Mutations in a minibinder against a Thoeris anti-defense 2-like domain-containing protein

Target, Thoeris anti-defense 2-like domain-containing protein: MRFGEALDDVFKYGHTMRRECWNNTLHVGYRLPDGRSEITTGYFYVKCDDVTAPYIPDALDMTAHDWVVDE

Starting binder: MSSRILELLSQLAAILKELGAEDPERGMANIKTKKDAREVLNYQYFKWAKLSNDPAKKTDEAQRKLSEFKAIFDEARSLLN

Predicted structure:
């Protein structure tokens, strides 16, 4: 699926998204704030292994057609 | 901030640039605190993770650079604990 379709699914349903060419350890999700941290808005995150960061898409991510959504 | 940490981050950015990552130097100019350095390091890790999954990076040369990156990353992360 396309990037926008995958983002919409992740945002609405709390699923995760990854490029089909990525391994199962690299994925993007959406996280709501828990009210106990300095983060006060929802945000998209990227996670690989034990490292998590805010998701910053690049041009390859945004133009890719091989996005897969995982529950 | 330790000059060793900044050296390691610069080496990581250079490897990403050699591997053709988009925006490989993001955040490097604005590192003032350890928090800034951790944010840059995590950004660099995700660029590495995407490159590690790129079929165009399966060459011996690209794999060597990806392994070198991981060693430098582990040292930088250790110093930023």
């Amino acid at each position: 699926m396309r990037f926008g379709e995958a983002l919409d699914d992740v945002f609405k349903y709390g699923h995760t998204m990854r490029r089909e060419c990525w391994n199962n350890t690299l994925h993007v999700g959406y996280r709501l704030p828990d009210g106990r941290s300095e983060i006060t808005t929802g945000y998209f995150y990227v996670k690989c292994d034990d490292v998590t960061a805010p998701y910053i898409p690049d041009a390859l991510d945004m133009t890719a057609h091989d996005w897969v959504v995982d529950e | 901030m330790s000059s060793r940490i900044l050296e390691l981050l610069s080496q990581l950015a250079a490897i990403l640039k050699e591997l053709g990552a988009e925006d490989p130097e993001r955040g490097m100019a604005n590192i003032k605190t350890k928090k800034d350095a951790r944010e840059v390091l995590n950004y660099q890790y995700f660029k590495w993770a995407k490159l590690s999954n790129d079929p165009a990076k399966k060459t011996d040369e690209a794999q060597r650079k990806l392994s070198e990156f991981k060693a430098i990353f582990d040292e930088a992360r250790s110093l930023l604990n």

All structures and all gains, losses and ties in binding described here were computed, not measured.

Variant 1. Ala49→Trp replaced a small residue in binder helix 2 that rested against target Leu26 and Cys48. For this variant, predicted affinity declined sharply from that of the starting design, which remained the template. No reliable bound arrangement emerged. The indole probably needed far more room than the methyl group had occupied.

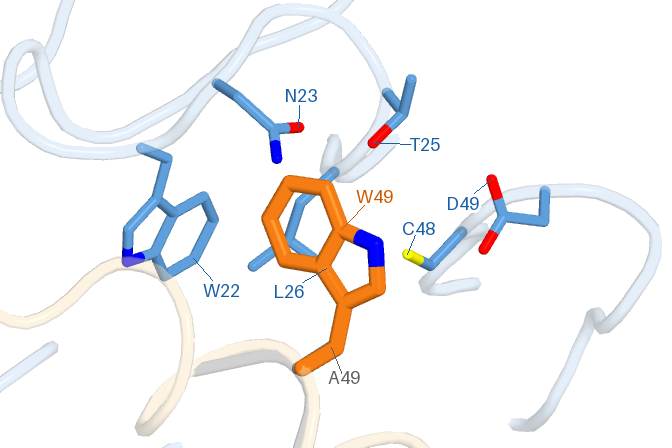
Ala49→Trp overlaid on the template's pose near target Leu26 and Cys48, with the old side chain gray, the new one orange and target residues blue. In every panel, a dashed line is a polar contact in that particular model; some don't hold up in repeat predictions, and the text doesn't count them.

Variant 2. The change was Lys47→Arg/Ala49→Val/Lys50→Ile. Both lysines had formed salt bridges with target Asp58, Lys50 also reached target Asp61 and Trp22, and Ala49 touched target Leu26 and Cys48. The predicted effect was a much looser hold. The binder could not be placed with confidence. Lost charge at position 50 or crowding at 49 may have been responsible, but neither was isolated.

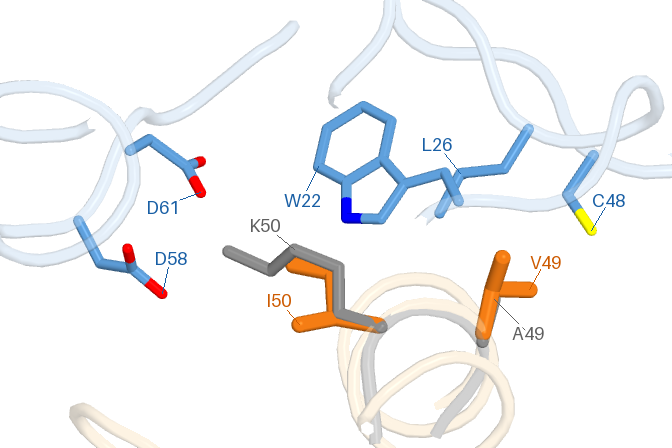
Lys50→Ile and Ala49→Val on the template's pose, with target Trp22, Leu26, Cys48, Asp58 and Asp61.

Variant 3. Arg77→His altered the helix 3 residue that paired with target Asp50. Against the template, it likely tied on predicted binding and was not kept. His77 made no lasting contact, and binder Ala49 lost its packing against target Cys48. The salt bridge therefore seemed dispensable, as ion pairs competing with water often are.

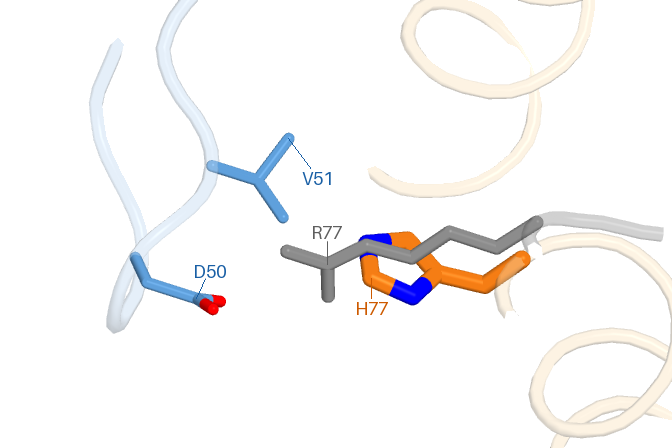
Arg77→His beside target Asp50 and Val51.

Variant 4. Glu22→Tyr/Lys50→Phe/Asn53→Tyr introduced three aromatic rings. Glu22, in a loop, had touched target Asp58 and hydrogen-bonded to the target Ala59 backbone. Lys50 and Asn53 both lay against target Trp22, the former pairing with target Asp58 and Asp61, the latter bonding to the target Asn23 backbone. With these mutations in the binder, computed affinity fell steeply. No dependable complex was found, perhaps because bulky rings could not stand in for those polar interactions.

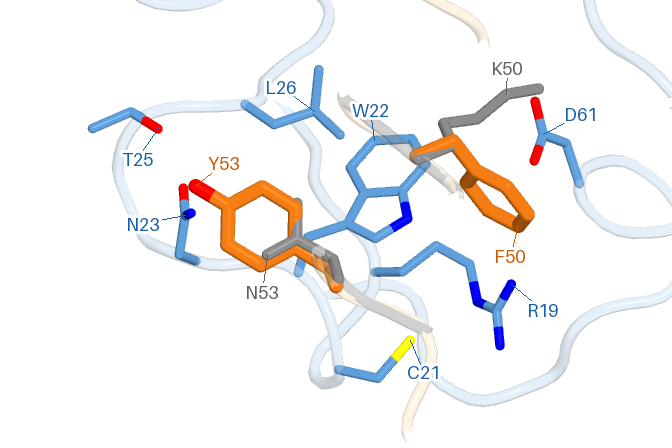
Asn53→Tyr and Lys50→Phe on the template's pose, near target Trp22, Asn23 and Asp61.

Variant 5. Tyr45→Ala/Asn53→Thr/Arg77→Met spanned helices 2 and 3. Tyr45 had covered target Cys48 and Val51 and hydrogen-bonded to target Asp49, Asn53 met target Trp22 and Asn23, and Arg77 paired with target Asp50. The prediction marked this as probably a far worse binder. Its placement was uncertain. Since the Arg77 salt bridge had seemed dispensable, suspicion fell on the missing tyrosine ring or the branched threonine.

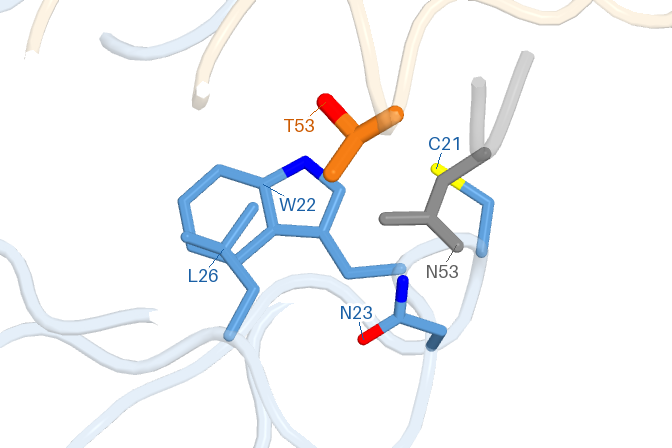
Asn53→Thr with target Cys21, Trp22, Asn23 and Leu26.

Variant 6. Lys50→Tyr changed only the lysine that lay against target Trp22 and bridged target Asp58 and Asp61. It was flagged in the prediction as probably looser than the template. No trustworthy pose remained. A neutral ring cannot form salt bridges, so this acidic patch appeared to need the positive charge, consistent with the variants carrying Ile50 or Phe50.

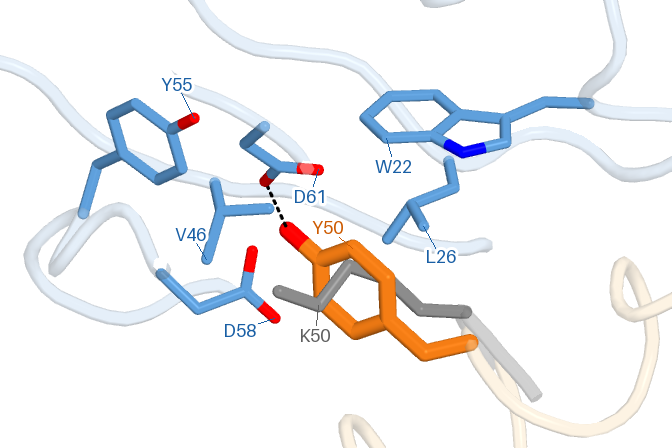
Lys50→Tyr among target Trp22, Leu26, Asp58 and Asp61.

Variant 7. Glu22→Leu removed a carboxylate from the loop residue that sat against the like-charged target Asp58 and bonded to the target Ala59 backbone. For this variant, predicted affinity held steady, and the template stayed. Leu22 touched target Leu60 instead, while binder Tyr43 lost contact with target Ile56. Reduced repulsion and new hydrophobic packing may have balanced the losses.

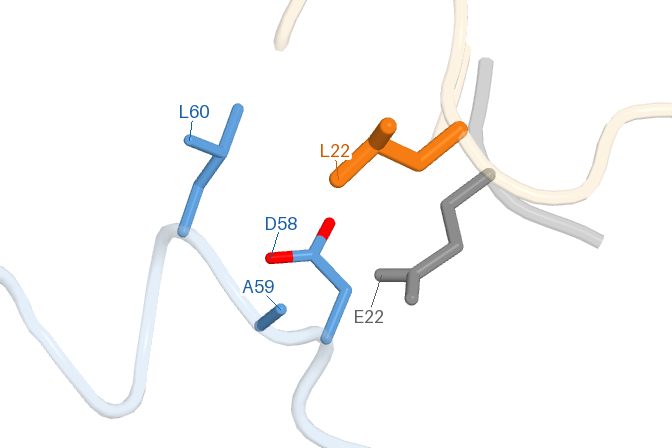
Glu22→Leu beside target Asp58, Ala59 and Leu60.

Variant 8. The change was Glu22→Val, at the same glutamate next to target Asp58 and Ala59. The modelled hold was neither tighter nor looser, and the mutation was not kept. Val22 still leaned on target Asp58 but made no hydrogen bond. Glutamate's bond and its unfavorable charge may have roughly cancelled.

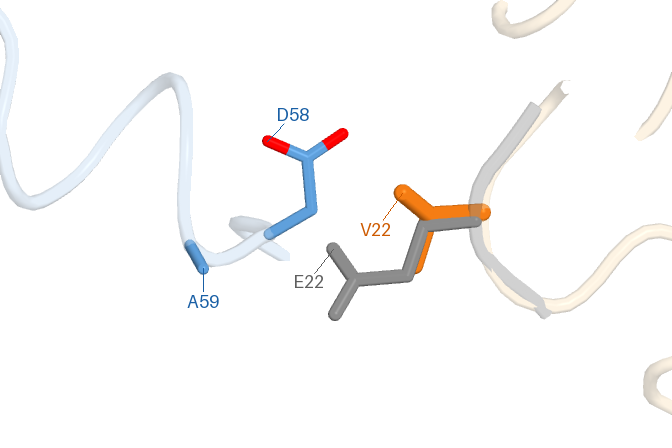
Glu22→Val beside target Asp58 and Ala59.

Variant 9. Asn53→Ser shortened the helix 2 residue that touched target Trp22 and hydrogen-bonded to the target Asn23 backbone. Against the template, it likely won on predicted binding, and it became the new template. Ser53 retained the same interactions, so the contacts did not explain the gain. A smaller polar group may simply have fitted this target loop more comfortably.

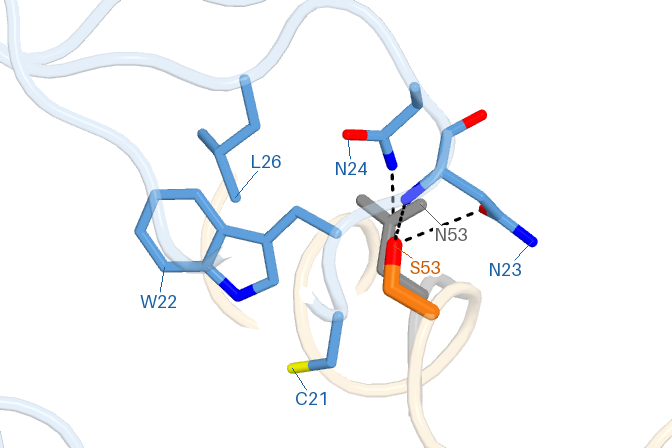
Asn53→Ser with target Trp22, Asn23 and Asn24.

Variant 10. Glu61→Tyr altered a helix 3 position with no stable target contact. With tyrosine in the binder, expected affinity held, and the template was unchanged. Tyr61 did not engage the target either, presumably lying too far away for its ring to matter.

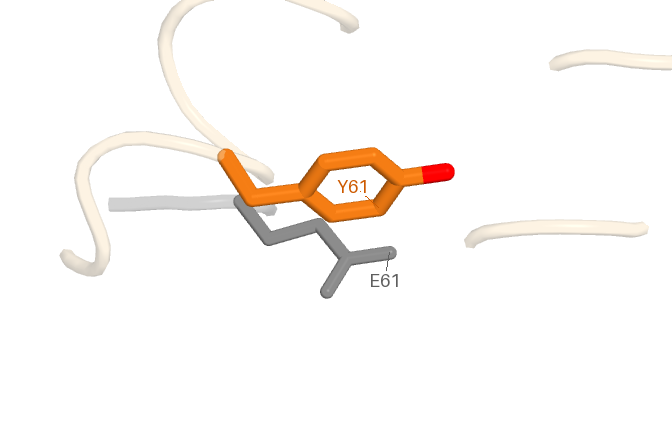
Glu61→Tyr, with no target residue near enough to show.

Variant 11. Lys47→Ala/Lys50→Asn/Ser53→Phe replaced both lysines paired with target Asp58, of which Lys50 also met target Asp61 and Trp22, along with the serine at target Trp22 and Asn23. The computed verdict was probably a much worse binder. No convincing docking emerged. Removing charge opposite the aspartates and forcing a ring against the target loop were both plausible causes.

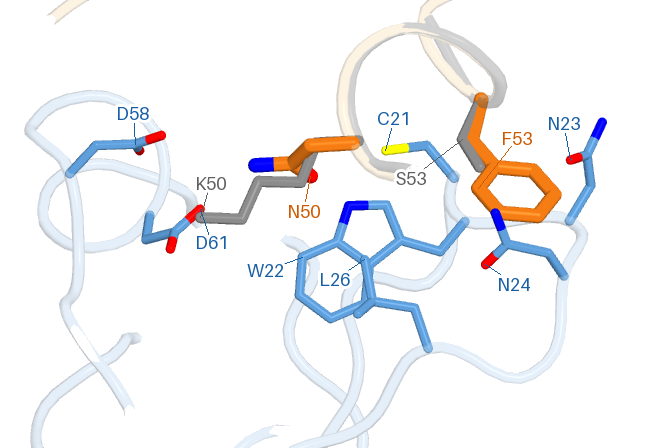
Ser53→Phe and Lys50→Asn on the template's pose, near target Trp22, Asn23, Asp58 and Asp61.

Variant 12. Tyr43→Trp/Ala49→Glu/Ser53→Ala lay within helix 2. Tyr43 had rested on target Ile56, Ala49 touched target Leu26 and made a backbone hydrogen bond to target Asn24, and Ser53 met target Trp22 and Asn23. Modelling flagged the variant as probably far looser than the template. It had no well-defined pose. A long, charged side chain at position 49 seemed ill suited to target Leu26, although the other mutations could have contributed.

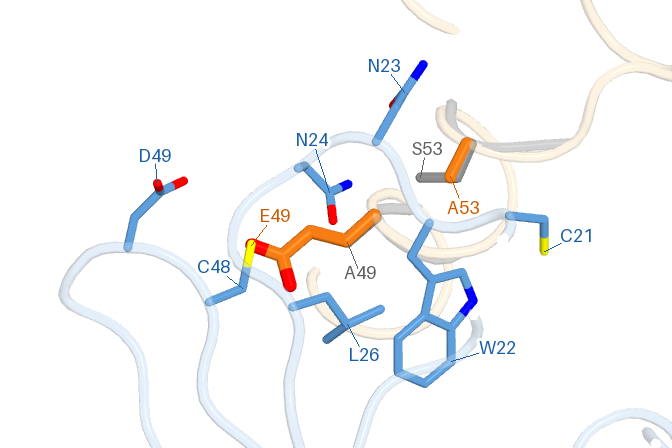
Ala49→Glu and Ser53→Ala on the template's pose, near target Trp22, Asn24, Leu26 and Cys48.

Variant 13. Ala29→Gly/Lys47→Gln/Ala56→Lys changed two loop alanines without steady target contacts and the lysine paired with target Asp58. For this variant, predicted affinity declined. None of the new residues engaged the target. Binder Glu22 also lost its packing on target Asp58 and its bond to target Ala59, and binder Tyr43 left target Ile56. The Lys47 salt bridge may have steadied this side of the interface, though loop effects could not be excluded.

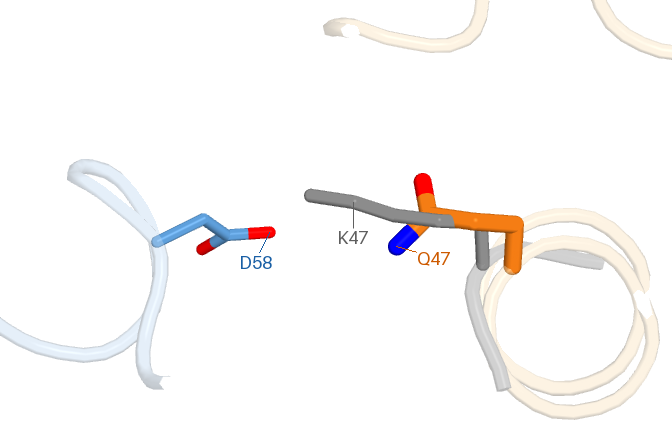
Lys47→Gln beside target Asp58.

Variant 14. The change was Glu22→Arg/Arg26→Trp/Arg77→His. Glu22 had met target Asp58 and Ala59, loop residue Arg26 lay on target Ile56, and Arg77 paired with target Asp50. The predicted hold was much looser. The complex could not be modelled reliably, even though arginine might have complemented target Asp58. His77 alone had been neutral on the earlier template, which pointed tentatively to the bulkier loop residues.

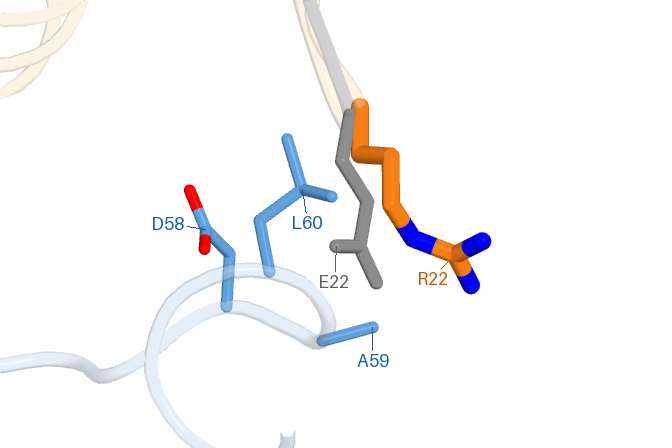
Glu22→Arg on the template's pose, with target Asp58, Ala59 and Leu60.

Variant 15. Asp36→Ser altered a helix 2 residue with no persistent target contact. Against the template, it likely tied on computed binding and was not adopted. Ser36 also stayed clear of the target, suggesting that this charge mattered little.

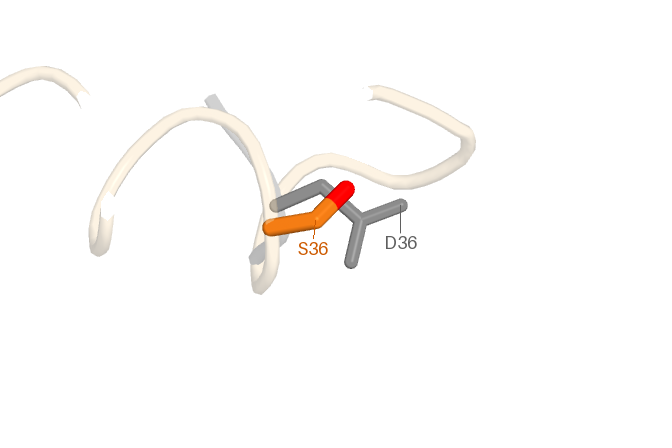
Asp36→Ser, with no target residue close enough to draw.

Variant 16. Ala29→Gly/Asp36→Ser/Phe46→Ile combined two positions outside the interface with one in its midst. In the template, Phe46 spread across target Leu26, Val46, Lys47, Cys48, Val51, Thr52 and Ala53. With these mutations in the binder, predicted affinity rose greatly, and the variant became the template. Ile46 sat more compactly on target Leu26, Val46 and Lys47, and binder Asn42 gained a hydrogen bond to the target Thr52 backbone. The smaller hydrophobe may have let helix 2 settle against the target strands. It was never tested alone, however, so Gly29 or Ser36 could have shared the credit.

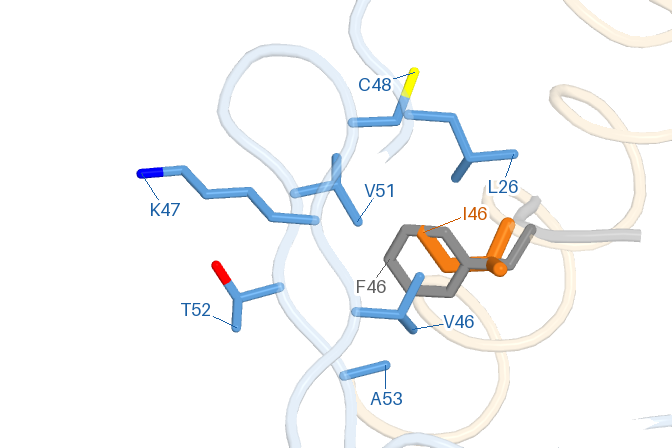
Phe46→Ile among target Leu26, Val46, Lys47, Cys48, Val51, Thr52 and Ala53.

Variant 17. Gln11→Glu added a negative charge in helix 1, at a residue without a regular target partner. The prediction marked it as probably neutral, and it was not kept. Glu11 found no partner either, and was presumably too distant to repel the target's aspartates.

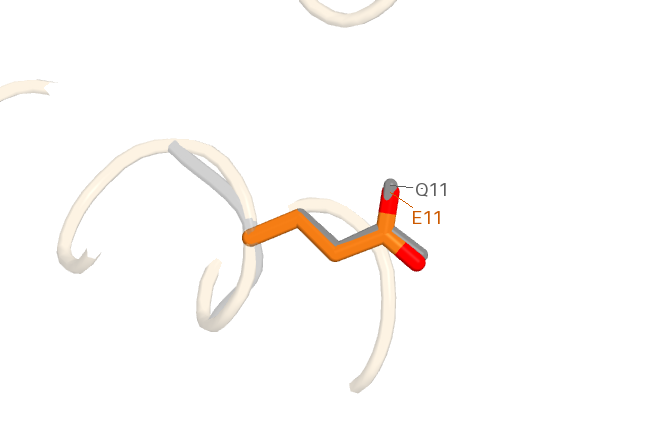
Gln11→Glu, with no target residue within drawing range.

Variant 18. Glu61→Tyr was repeated on the current template, where the glutamate still lacked a stable target contact. It was flagged as probably indistinguishable from the template in predicted binding and was left out. Tyr61 again made no steady contact, as expected of a position away from the interface.

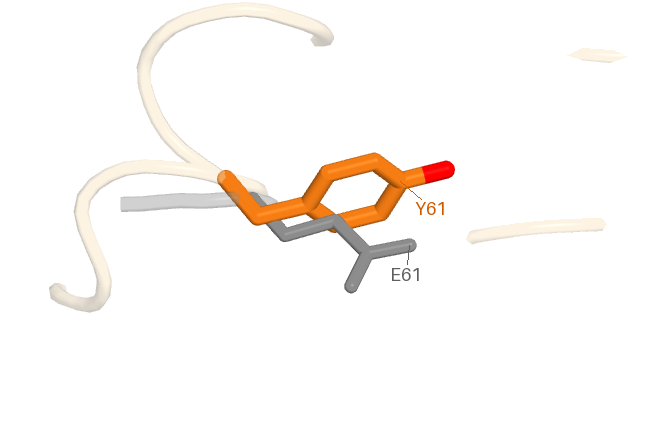
Glu61→Tyr, with no target residue nearby to display.

Variant 19. Asn42→Gly/Ala49→Ser/Arg77→Thr changed three interface residues. Asn42 had touched target Val51 and bonded to the target Thr52 backbone, Ala49 met target Asn24, Leu26 and Cys48, and Arg77 paired with target Asp50. For this variant, predicted affinity declined sharply. Ser49 preserved alanine's contacts, but Gly42 only grazed target Val51, and Thr77 had no partner. Binder Ile46 picked up target Val51, while binder Glu22 and Lys47 lost their packing and salt bridge, respectively, with target Asp58. Glycine, which gave up the hydrogen bond and tends to destabilize helices, was a plausible but unisolated cause.

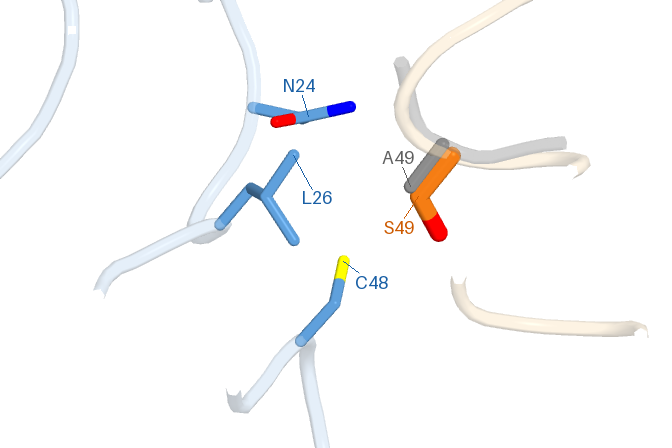
Ala49→Ser with target Asn24, Leu26 and Cys48.

The best design overall was variant 16, carrying Ala29→Gly/Asp36→Ser/Phe46→Ile/Asn53→Ser. It was predicted to bind far better than the starting design, with a confidently modelled interface.

Final binder: MSSRILELLSQLAAILKELGAEDPERGMGNIKTKKSAREVLNYQYIKWAKLSSDPAKKTDEAQRKLSEFKAIFDEARSLLN

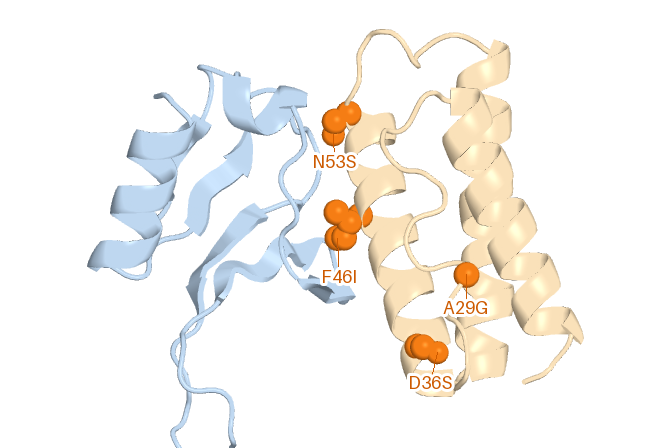
The final complex, with the target pale blue, the binder pale orange and side chains that differ from the start as orange spheres.

The predictions favored an interface carried by binder helix 2, with compact hydrophobic residues at its center. Ile46 lay on target Leu26, Val46 and Lys47, and Ala49 on target Leu26 and Cys48. Around them, Tyr45 covered target Cys48 and Val51 while bonding to target Asp49, Asn42 bonded to the target Thr52 backbone, and Tyr43 joined loop residue Arg26 on target Ile56. These surrounding residues were only mutated in combinations, so their individual worth remained uncertain.

The predictions also favored positive charge opposite target Asp58 and Asp61, most clearly at binder Lys50 and probably at Lys47. Binder position 53 suited a small polar residue, with serine in the final design resting on target Trp22 and hydrogen-bonding to target Asn23 and Asn24. Binder position 22 tolerated leucine or valine and position 77 histidine, while single mutations at 11, 36 and 61 made little difference.

The clearest things to avoid in the binder, by these predictions, were a bulky residue at 49 and an uncharged one at 50. Evidence from combined mutations also argued against aromatic rings at 53, glycine at 42, alanine at 45 and loss of the charge at 47.